User: How does a binder grip a site that mixes arginines and lysines with a glutamate, serines and a little nonpolar surface? My target is RNA polymerase subunit sigma-70 from Eubacteriales.

Target sequence: MTREQLENYHDIIVRLKDLKTTIVTDSVKGSLDEYPYINHSVTLHGVRRDEKARQEVKLLEQEKDAIDGFIDGIEDVRVRNILDWKYRKGFGWNEIAAHSGRSISAEKEYSRRFFKRNLQK

Starting 85-residue minibinder: SREEFREKAASLLAQLATAERSGADEAEIDELYRQLEDAFAAQGLQDDSFFDRLFDAPGDSLDLLRNIARVLNEAGYDVYVPELQ

Folding the sequences together gives this model.
Amino acid sequence: MTREQLENYHDIIVRLKDLKTTIVTDSVKGSLDEYPYINHSVTLHGVRRDEKARQEVKLLEQEKDAIDGFIDGIEDVRVRNILDWKYRKGFGWNEIAAHSGRSISAEKEYSRRFFKRNLQK
Amino acid sequence: SREEFREKAASLLAQLATAERSGADEAEIDELYRQLEDAFAAQGLQDDSFFDRLFDAPGDSLDLLRNIARVLNEAGYDVYVPELQ
Repeated sequence: MTREQLENYHDIIVRLKDLKTTIVTDSVKGSLDEYPYINHSVTLHGVRRDEKARQEVKLLEQEKDAIDGFIDGIEDVRVRNILDWKYRKGFGWNEIAAHSGRSISAEKEYSRRFFKRNLQK
Repeated sequence: SREEFREKAASLLAQLATAERSGADEAEIDELYRQLEDAFAAQGLQDDSFFDRLFDAPGDSLDLLRNIARVLNEAGYDVYVPELQ
């Protein structure tokens, strides 16, 4: 797990929401086009676009699940809270400090030590 | 004042270095960092990019303290902390 992967969490959520809306729309169109006279142009575009979207959803859900498993698996409650607030809830350091009752500097250093011990990069 | 900040920052960095080497508990370390942050705020050092430079350090907690001293000295605060050598 890298810091860059953690930083992508919000964009993954936004992209998943967008892709899942697109898949539902294309699935309705595909169902309407199932009759024996297939519109090859419309059906082939809908199916190929839908398959690409489903593949991207699968990859993004895997990446999201990896981030969730990493953060949820942290035994140190203080670190787990900092990472959850920072990367999943999108809090700034002012908000993190307010929630923890500690200074920004204390929480930055505490999490920095965790990153040095537990992240590849 | 700039002189008061220099003396306070040097003192807090020295105390942090001693505390880290002696294995002080997290509550003591957290309090020293809180006092350092208050000193930064009193000097007007609250810019996010400046804070990011302070905490962007390789290595252990002592290396972080050396980096803080380095960044302050690059900014002209003339902070001398022999405990970090």

Advisor: It must give polar groups new partners in place of the water it displaces. Every structure and outcome here is computed rather than measured, so real binding may differ. Substitutions are in the binder, and each mutant is built on and compared with the best so far, the working design.

User: Tyr33 rests against target Ser105, Ala106 and Glu109, and Asp60's backbone hydrogen-bonds to target Arg112. Can Tyr33→Asp + Asp60→Trp out-bind the start?

Advisor: No, it is predicted to fall short, with no reliable placement. Losing the ring's packing may matter, but neither substitution is isolated.

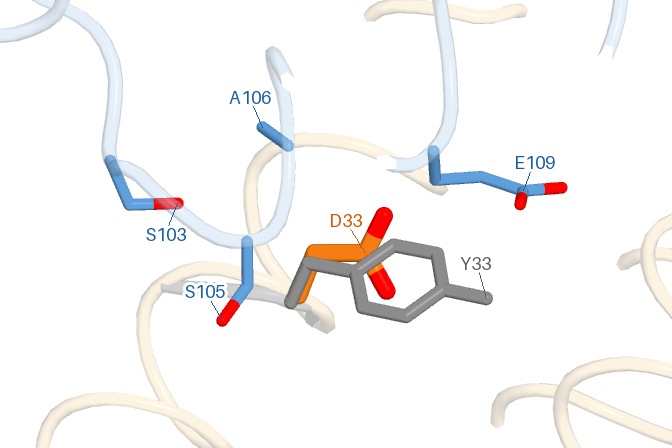
Tyr33→Asp overlaid on the earlier pose near target Ser105, Ala106 and Glu109, with the old side chain gray, the new orange and target residues blue. The close-ups each come from a single predicted structure, whose polar contacts are dashed; the text goes by what most predictions agree on, which may be fewer bonds.

User: Leu64, in helix 4, leans on target Glu109 and Arg112. How does Leu64→Phe fare?

Advisor: Far worse in the prediction, and its docking is uncertain. A rigid ring may crowd that charged pair.

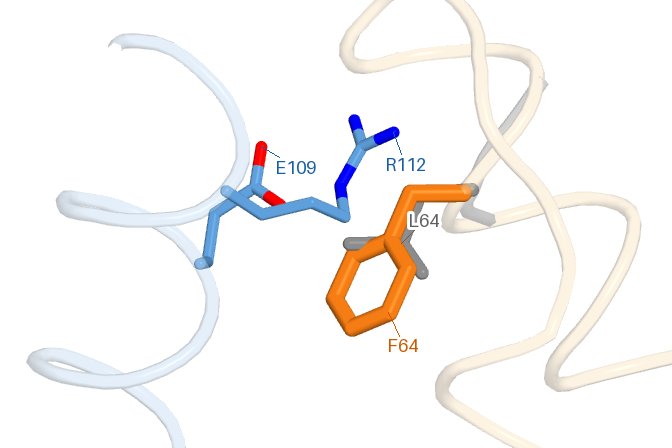
Leu64→Phe overlaid near target Glu109 and Arg112.

User: Glu37 hydrogen-bonds to the target's Ile104 and Ser105 backbone and Ser105 hydroxyl, while Asp60 and Ser61 bond to target Arg112 and Glu109. Before I order Glu37→Tyr + Asp60→Glu + Ser61→Glu, does it hurt binding?

Advisor: Yes, predicted binding suffers greatly, and no dependable complex emerges. Tyrosine may fit poorly where a carboxylate caps the target helix, and Glu61 may repel target Glu109.

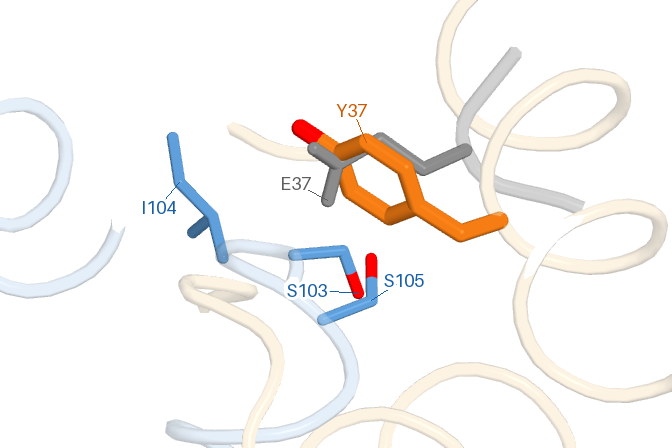
Glu37→Tyr overlaid near target Ser103, Ile104 and Ser105.

User: Glu26 touches target Tyr110, Tyr33 covers target Ala106, and Gly59's backbone bonds to target Arg112. Does Glu26→Tyr + Tyr33→Ser + Gly59→Asp reduce the hold?

Advisor: Yes, the modelled hold drops sharply, leaving the contacts unclear. Serine probably cannot replace Tyr33's packing, though the blame may be shared.

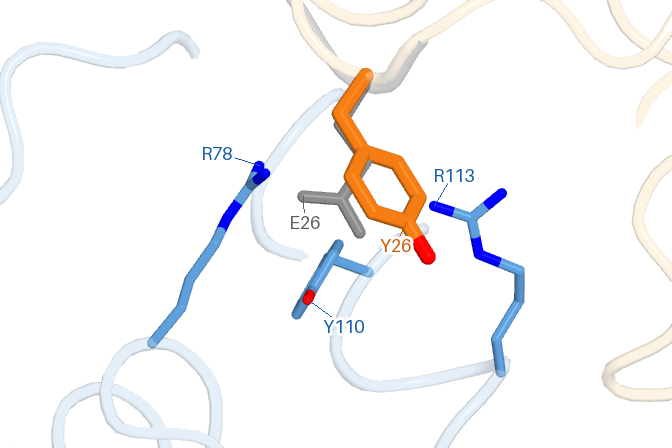
Glu26→Tyr overlaid near target Arg78, Tyr110 and Arg113.

User: Would Leu64→Asn, replacing the leucine against target Glu109 and Arg112, count as affinity-maturing?

Advisor: Yes, it matures predicted affinity and becomes the working design. Asn64 keeps both contacts and adds a hydrogen bond to target Glu109. A compact, neutral amide plausibly suits these opposite charges better than a hydrocarbon.

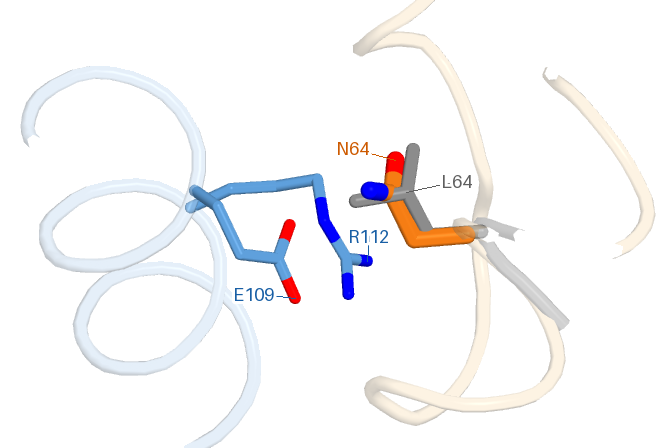
Leu64→Asn beside target Glu109 and Arg112.

User: Asp30, in helix 2, forms salt bridges with target Arg78 and Arg102 and touches Ala106. What's Asp30→Tyr likely to do to binding?

Advisor: It is expected to diminish it greatly. The placement is unreliable, presumably because a neutral ring cannot balance those arginines.

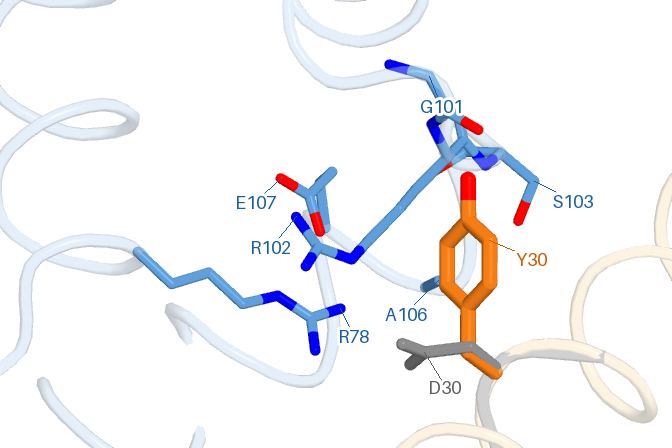
Asp30→Tyr overlaid near target Arg78, Arg102 and Ala106.

User: Gly59, in the loop, offers its backbone to target Arg112. Can Gly59→Gln out-bind the working design?

Advisor: No, it is predicted to fall far short, without a settled pose. Contacts don't explain this; perhaps the loop, as it stands, accommodates a side chain poorly.

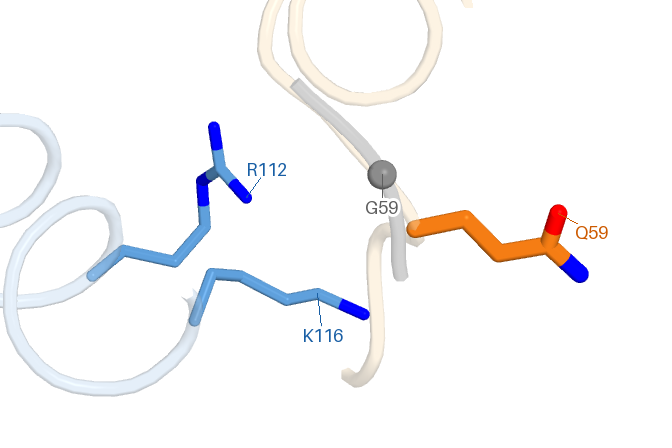
Gly59→Gln beside target Arg112 and Lys116.

User: Asp52, in helix 3, pairs with target Lys108, and Gly59 bonds to target Arg112. How does Asp52→Tyr + Gly59→Trp fare?

Advisor: Far worse as modelled, with no trustworthy arrangement. Removing a salt bridge or crowding the loop could each contribute.

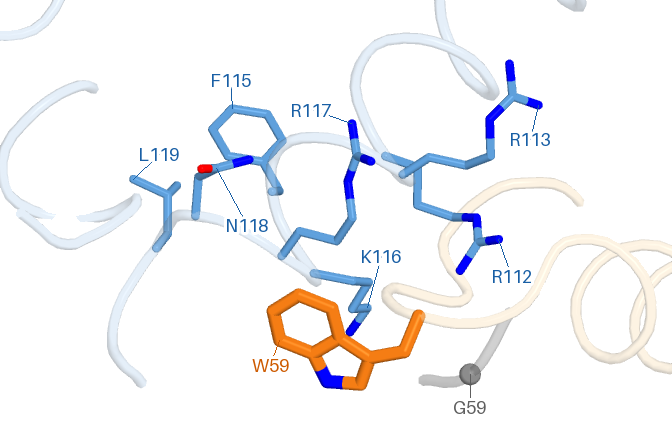
Gly59→Trp overlaid near target Arg112, Phe115 and Lys116.

User: Asp60 bonds to target Arg112, and Ser61 and Asn64 to target Glu109. Before I order Asp60→Ser + Ser61→Gly + Asn64→Ile, does it hurt?

Advisor: Yes, computed binding suffers badly. The new contacts are uncertain, but neither glycine nor isoleucine has a side-chain donor for target Glu109, a likely cost.

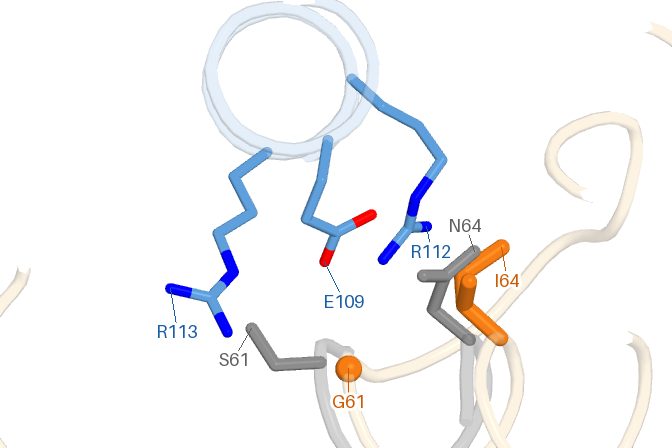
Ser61→Gly + Asn64→Ile beside target Glu109, Arg112 and Arg113.

User: Asp30 bridges target Arg78 and Arg102, and Ser61 bonds to target Glu109. Does Asp30→Tyr + Ser61→Asn loosen the hold?

Advisor: Yes, the predicted hold is much reduced and the docking unresolved. Asp30→Tyr does similar damage alone, so this says little about Asn61.

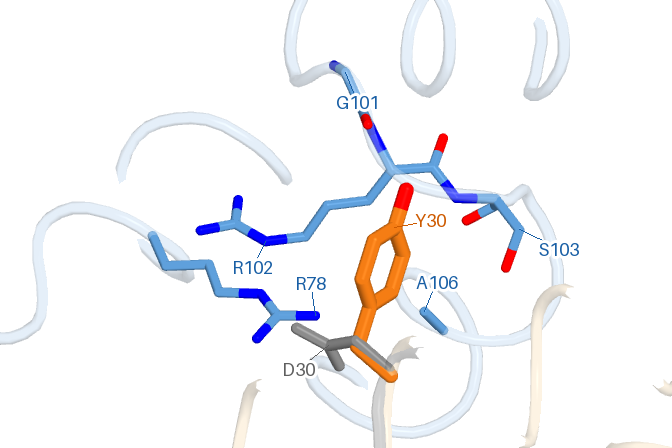
Asp30→Tyr overlaid near target Arg78, Arg102 and Ser103.

User: Pro58, in the loop, only grazes target Arg112 and Lys116. Would Pro58→Tyr mature affinity?

Advisor: No, it erodes predicted affinity severely. Tyr58 stays peripheral, while binder Glu26 switches its salt bridge from target Arg113 to Arg78 and gains a hydrogen bond to target Tyr110. These shifts don't explain the loss.

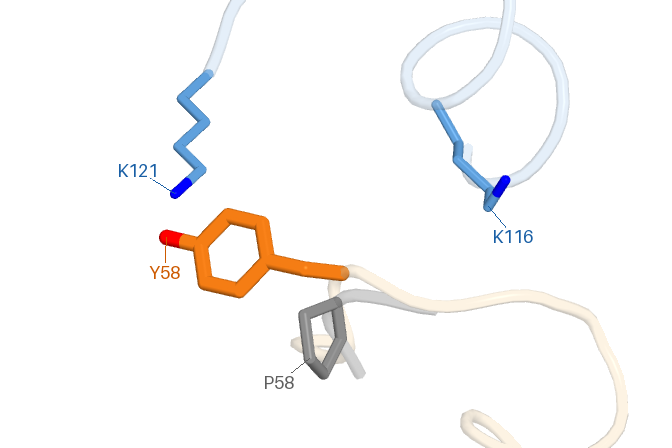
Pro58→Tyr beside target Lys116 and Lys121.

User: Glu37 caps the target helix at Ile104 and Ser105, Pro58 skims the surface, and Asp60's backbone meets target Arg112. What's Glu37→Asp + Pro58→Ser + Asp60→Asn likely to do?

Advisor: It is expected to enhance binding, making this mutant the working design. Asp37 keeps the capping hydrogen bonds, Ser58 remains peripheral, and Asn60 keeps the backbone bond. Binder Phe51 now packs against target Ile104. The shorter acid may draw the surfaces together, but no substitution earns sole credit.

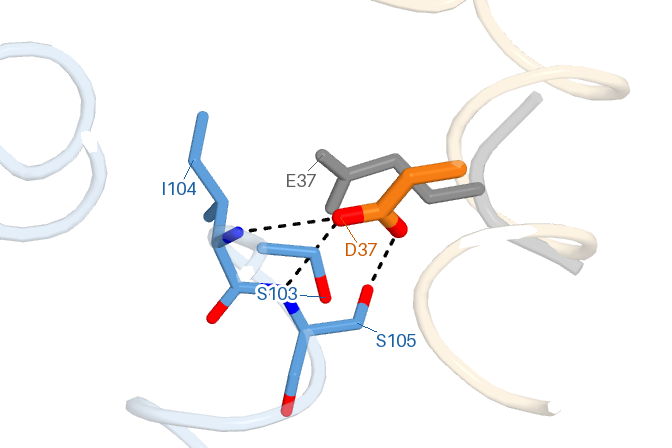
Glu37→Asp beside target Ser103, Ile104 and Ser105.

User: Asp30 pairs with target Arg78 and Arg102, and Asn64 now bonds to both target Glu109 and Arg112. Can Asp30→Pro + Asn64→Asp out-bind the working design?

Advisor: No, it falls far short in the prediction and lacks a convincing pose. Proline cannot form the salt bridges and may distort helix 2, while Asp64 may repel target Glu109.

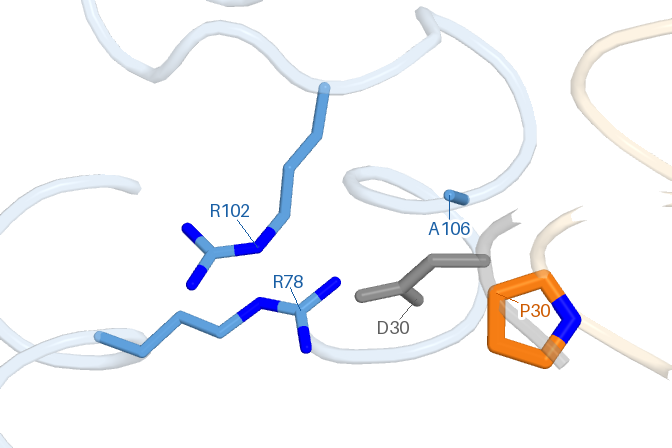
Asp30→Pro beside target Arg78, Arg102 and Ala106.

User: Tyr33 lies across target Ser105, Ala106 and Glu109, and Ser58 brushes target Arg112 and Lys116. How does Tyr33→Met + Ser58→Val fare?

Advisor: It is predicted to fare far worse, with an ill-defined interface. Methionine may not reproduce the flat ring's fit, or branched valine may strain the loop.

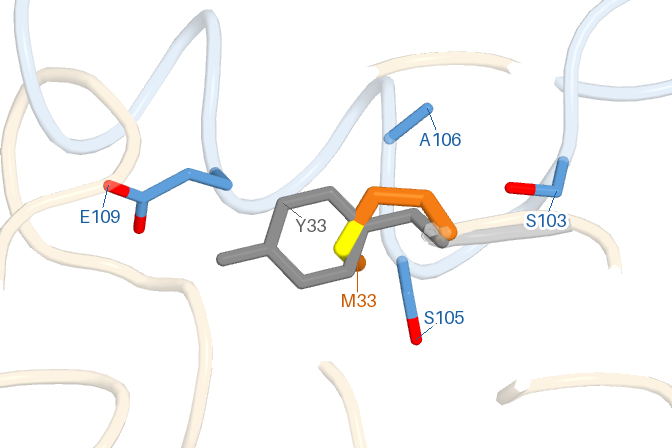
Tyr33→Met overlaid near target Ser105, Ala106 and Glu109.

User: Asp37 caps the target helix, Phe40 scarcely reaches target Ser105, and Phe51 contacts target Ile104 and Lys108. Before I order Asp37→Glu + Phe40→Tyr + Phe51→Met, does it hurt?

Advisor: Yes, modelled binding suffers heavily, and the placement is doubtful. Glu37 is tolerated in earlier designs, so suspicion leans toward replacing the phenylalanines.

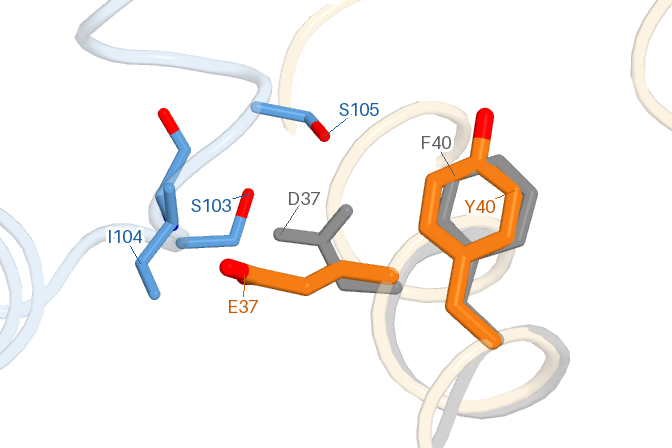
Asp37→Glu + Phe40→Tyr overlaid near target Ser103, Ile104 and Ser105.

User: Arg34 rests on target Ser103, and Asn60's backbone bonds to target Arg112. Does Arg34→Asp + Asn60→Ser reduce the hold?

Advisor: Yes, the predicted hold is reduced. Yet Asp34 adds hydrogen bonds to target Ser103's backbone and hydroxyl, and Ser60 keeps the backbone bond. The contacts leave this unexplained, though stripping water from aspartate may cost more than the bonds repay.

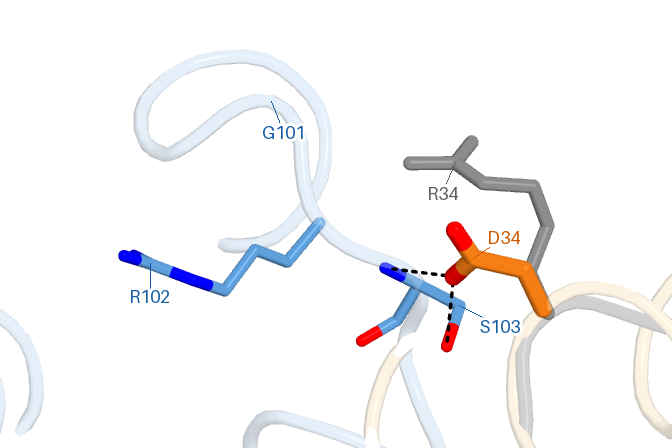
Arg34→Asp beside target Gly101, Arg102 and Ser103.

User: Gly59 and Asn60 both meet target Arg112 through their backbones. Would Gly59→Gln + Asn60→Asp be affinity-maturing?

Advisor: Yes, it matures computed affinity and is carried forward. Gln59 keeps its backbone bond, while Asp60 retains only a glancing contact. Target Arg112 loses its bond to binder Ala57 but gains one to Ser61 and packing from Phe55. The backbone of binder Ser58 now bonds to target Lys116.

The earlier, much poorer Gly59→Gln mutant differs from this one only in having Glu37 and Pro58. Plausibly, replacing the neighboring proline lets the loop accommodate glutamine.

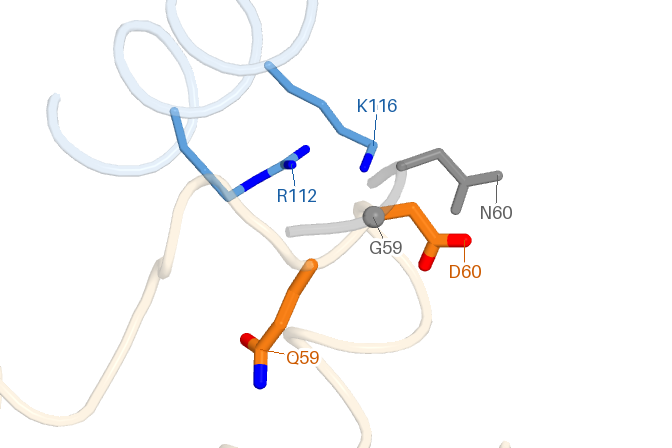
Gly59→Gln + Asn60→Asp beside target Arg112 and Lys116.

User: Which design is best overall?

Advisor: That one, carrying Glu37→Asp + Pro58→Ser + Gly59→Gln + Leu64→Asn. It is predicted to bind far better than the start, with a confidently modelled interface.

Final sequence: SREEFREKAASLLAQLATAERSGADEAEIDELYRQLDDAFAAQGLQDDSFFDRLFDASQDSLDNLRNIARVLNEAGYDVYVPELQ

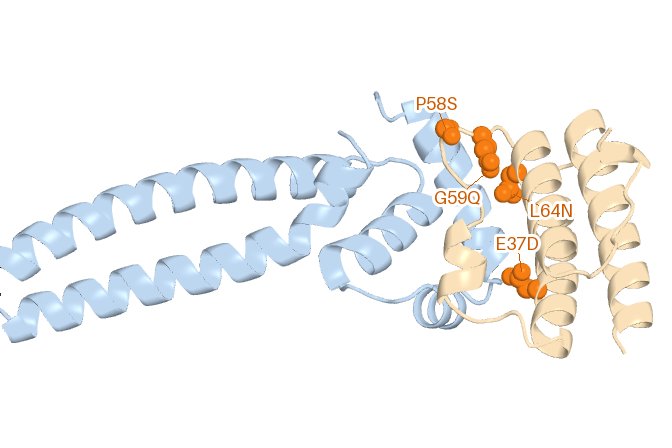
The final complex, with the target pale blue, the binder pale orange and side chains differing from the start as orange spheres.

User: What does this target want from a binder?

Advisor: The predictions favor precisely placed acids on helix 2: Asp30 between target Arg78 and Arg102, Glu26 beside target Arg78, and Asp37 capping the target helix. They favor aromatic packing from binder Tyr33, Phe51 and Phe55 along that helix, although Tyr33 and Phe51 change only in combinations and Phe55 is never varied. Facing target Glu109 and Arg112, they prefer small, neutral hydrogen-bonding side chains, binder Ser61 and Asn64. The binder's loop meets target Arg112 and Lys116 largely through its backbone, so Ser58 and Gln59 are best kept together.

They disfavor tyrosine at binder positions 30 and 58, phenylalanine at 64 and, less certainly, acids facing target Glu109. Added hydrogen bonds alone don't guarantee better predicted binding.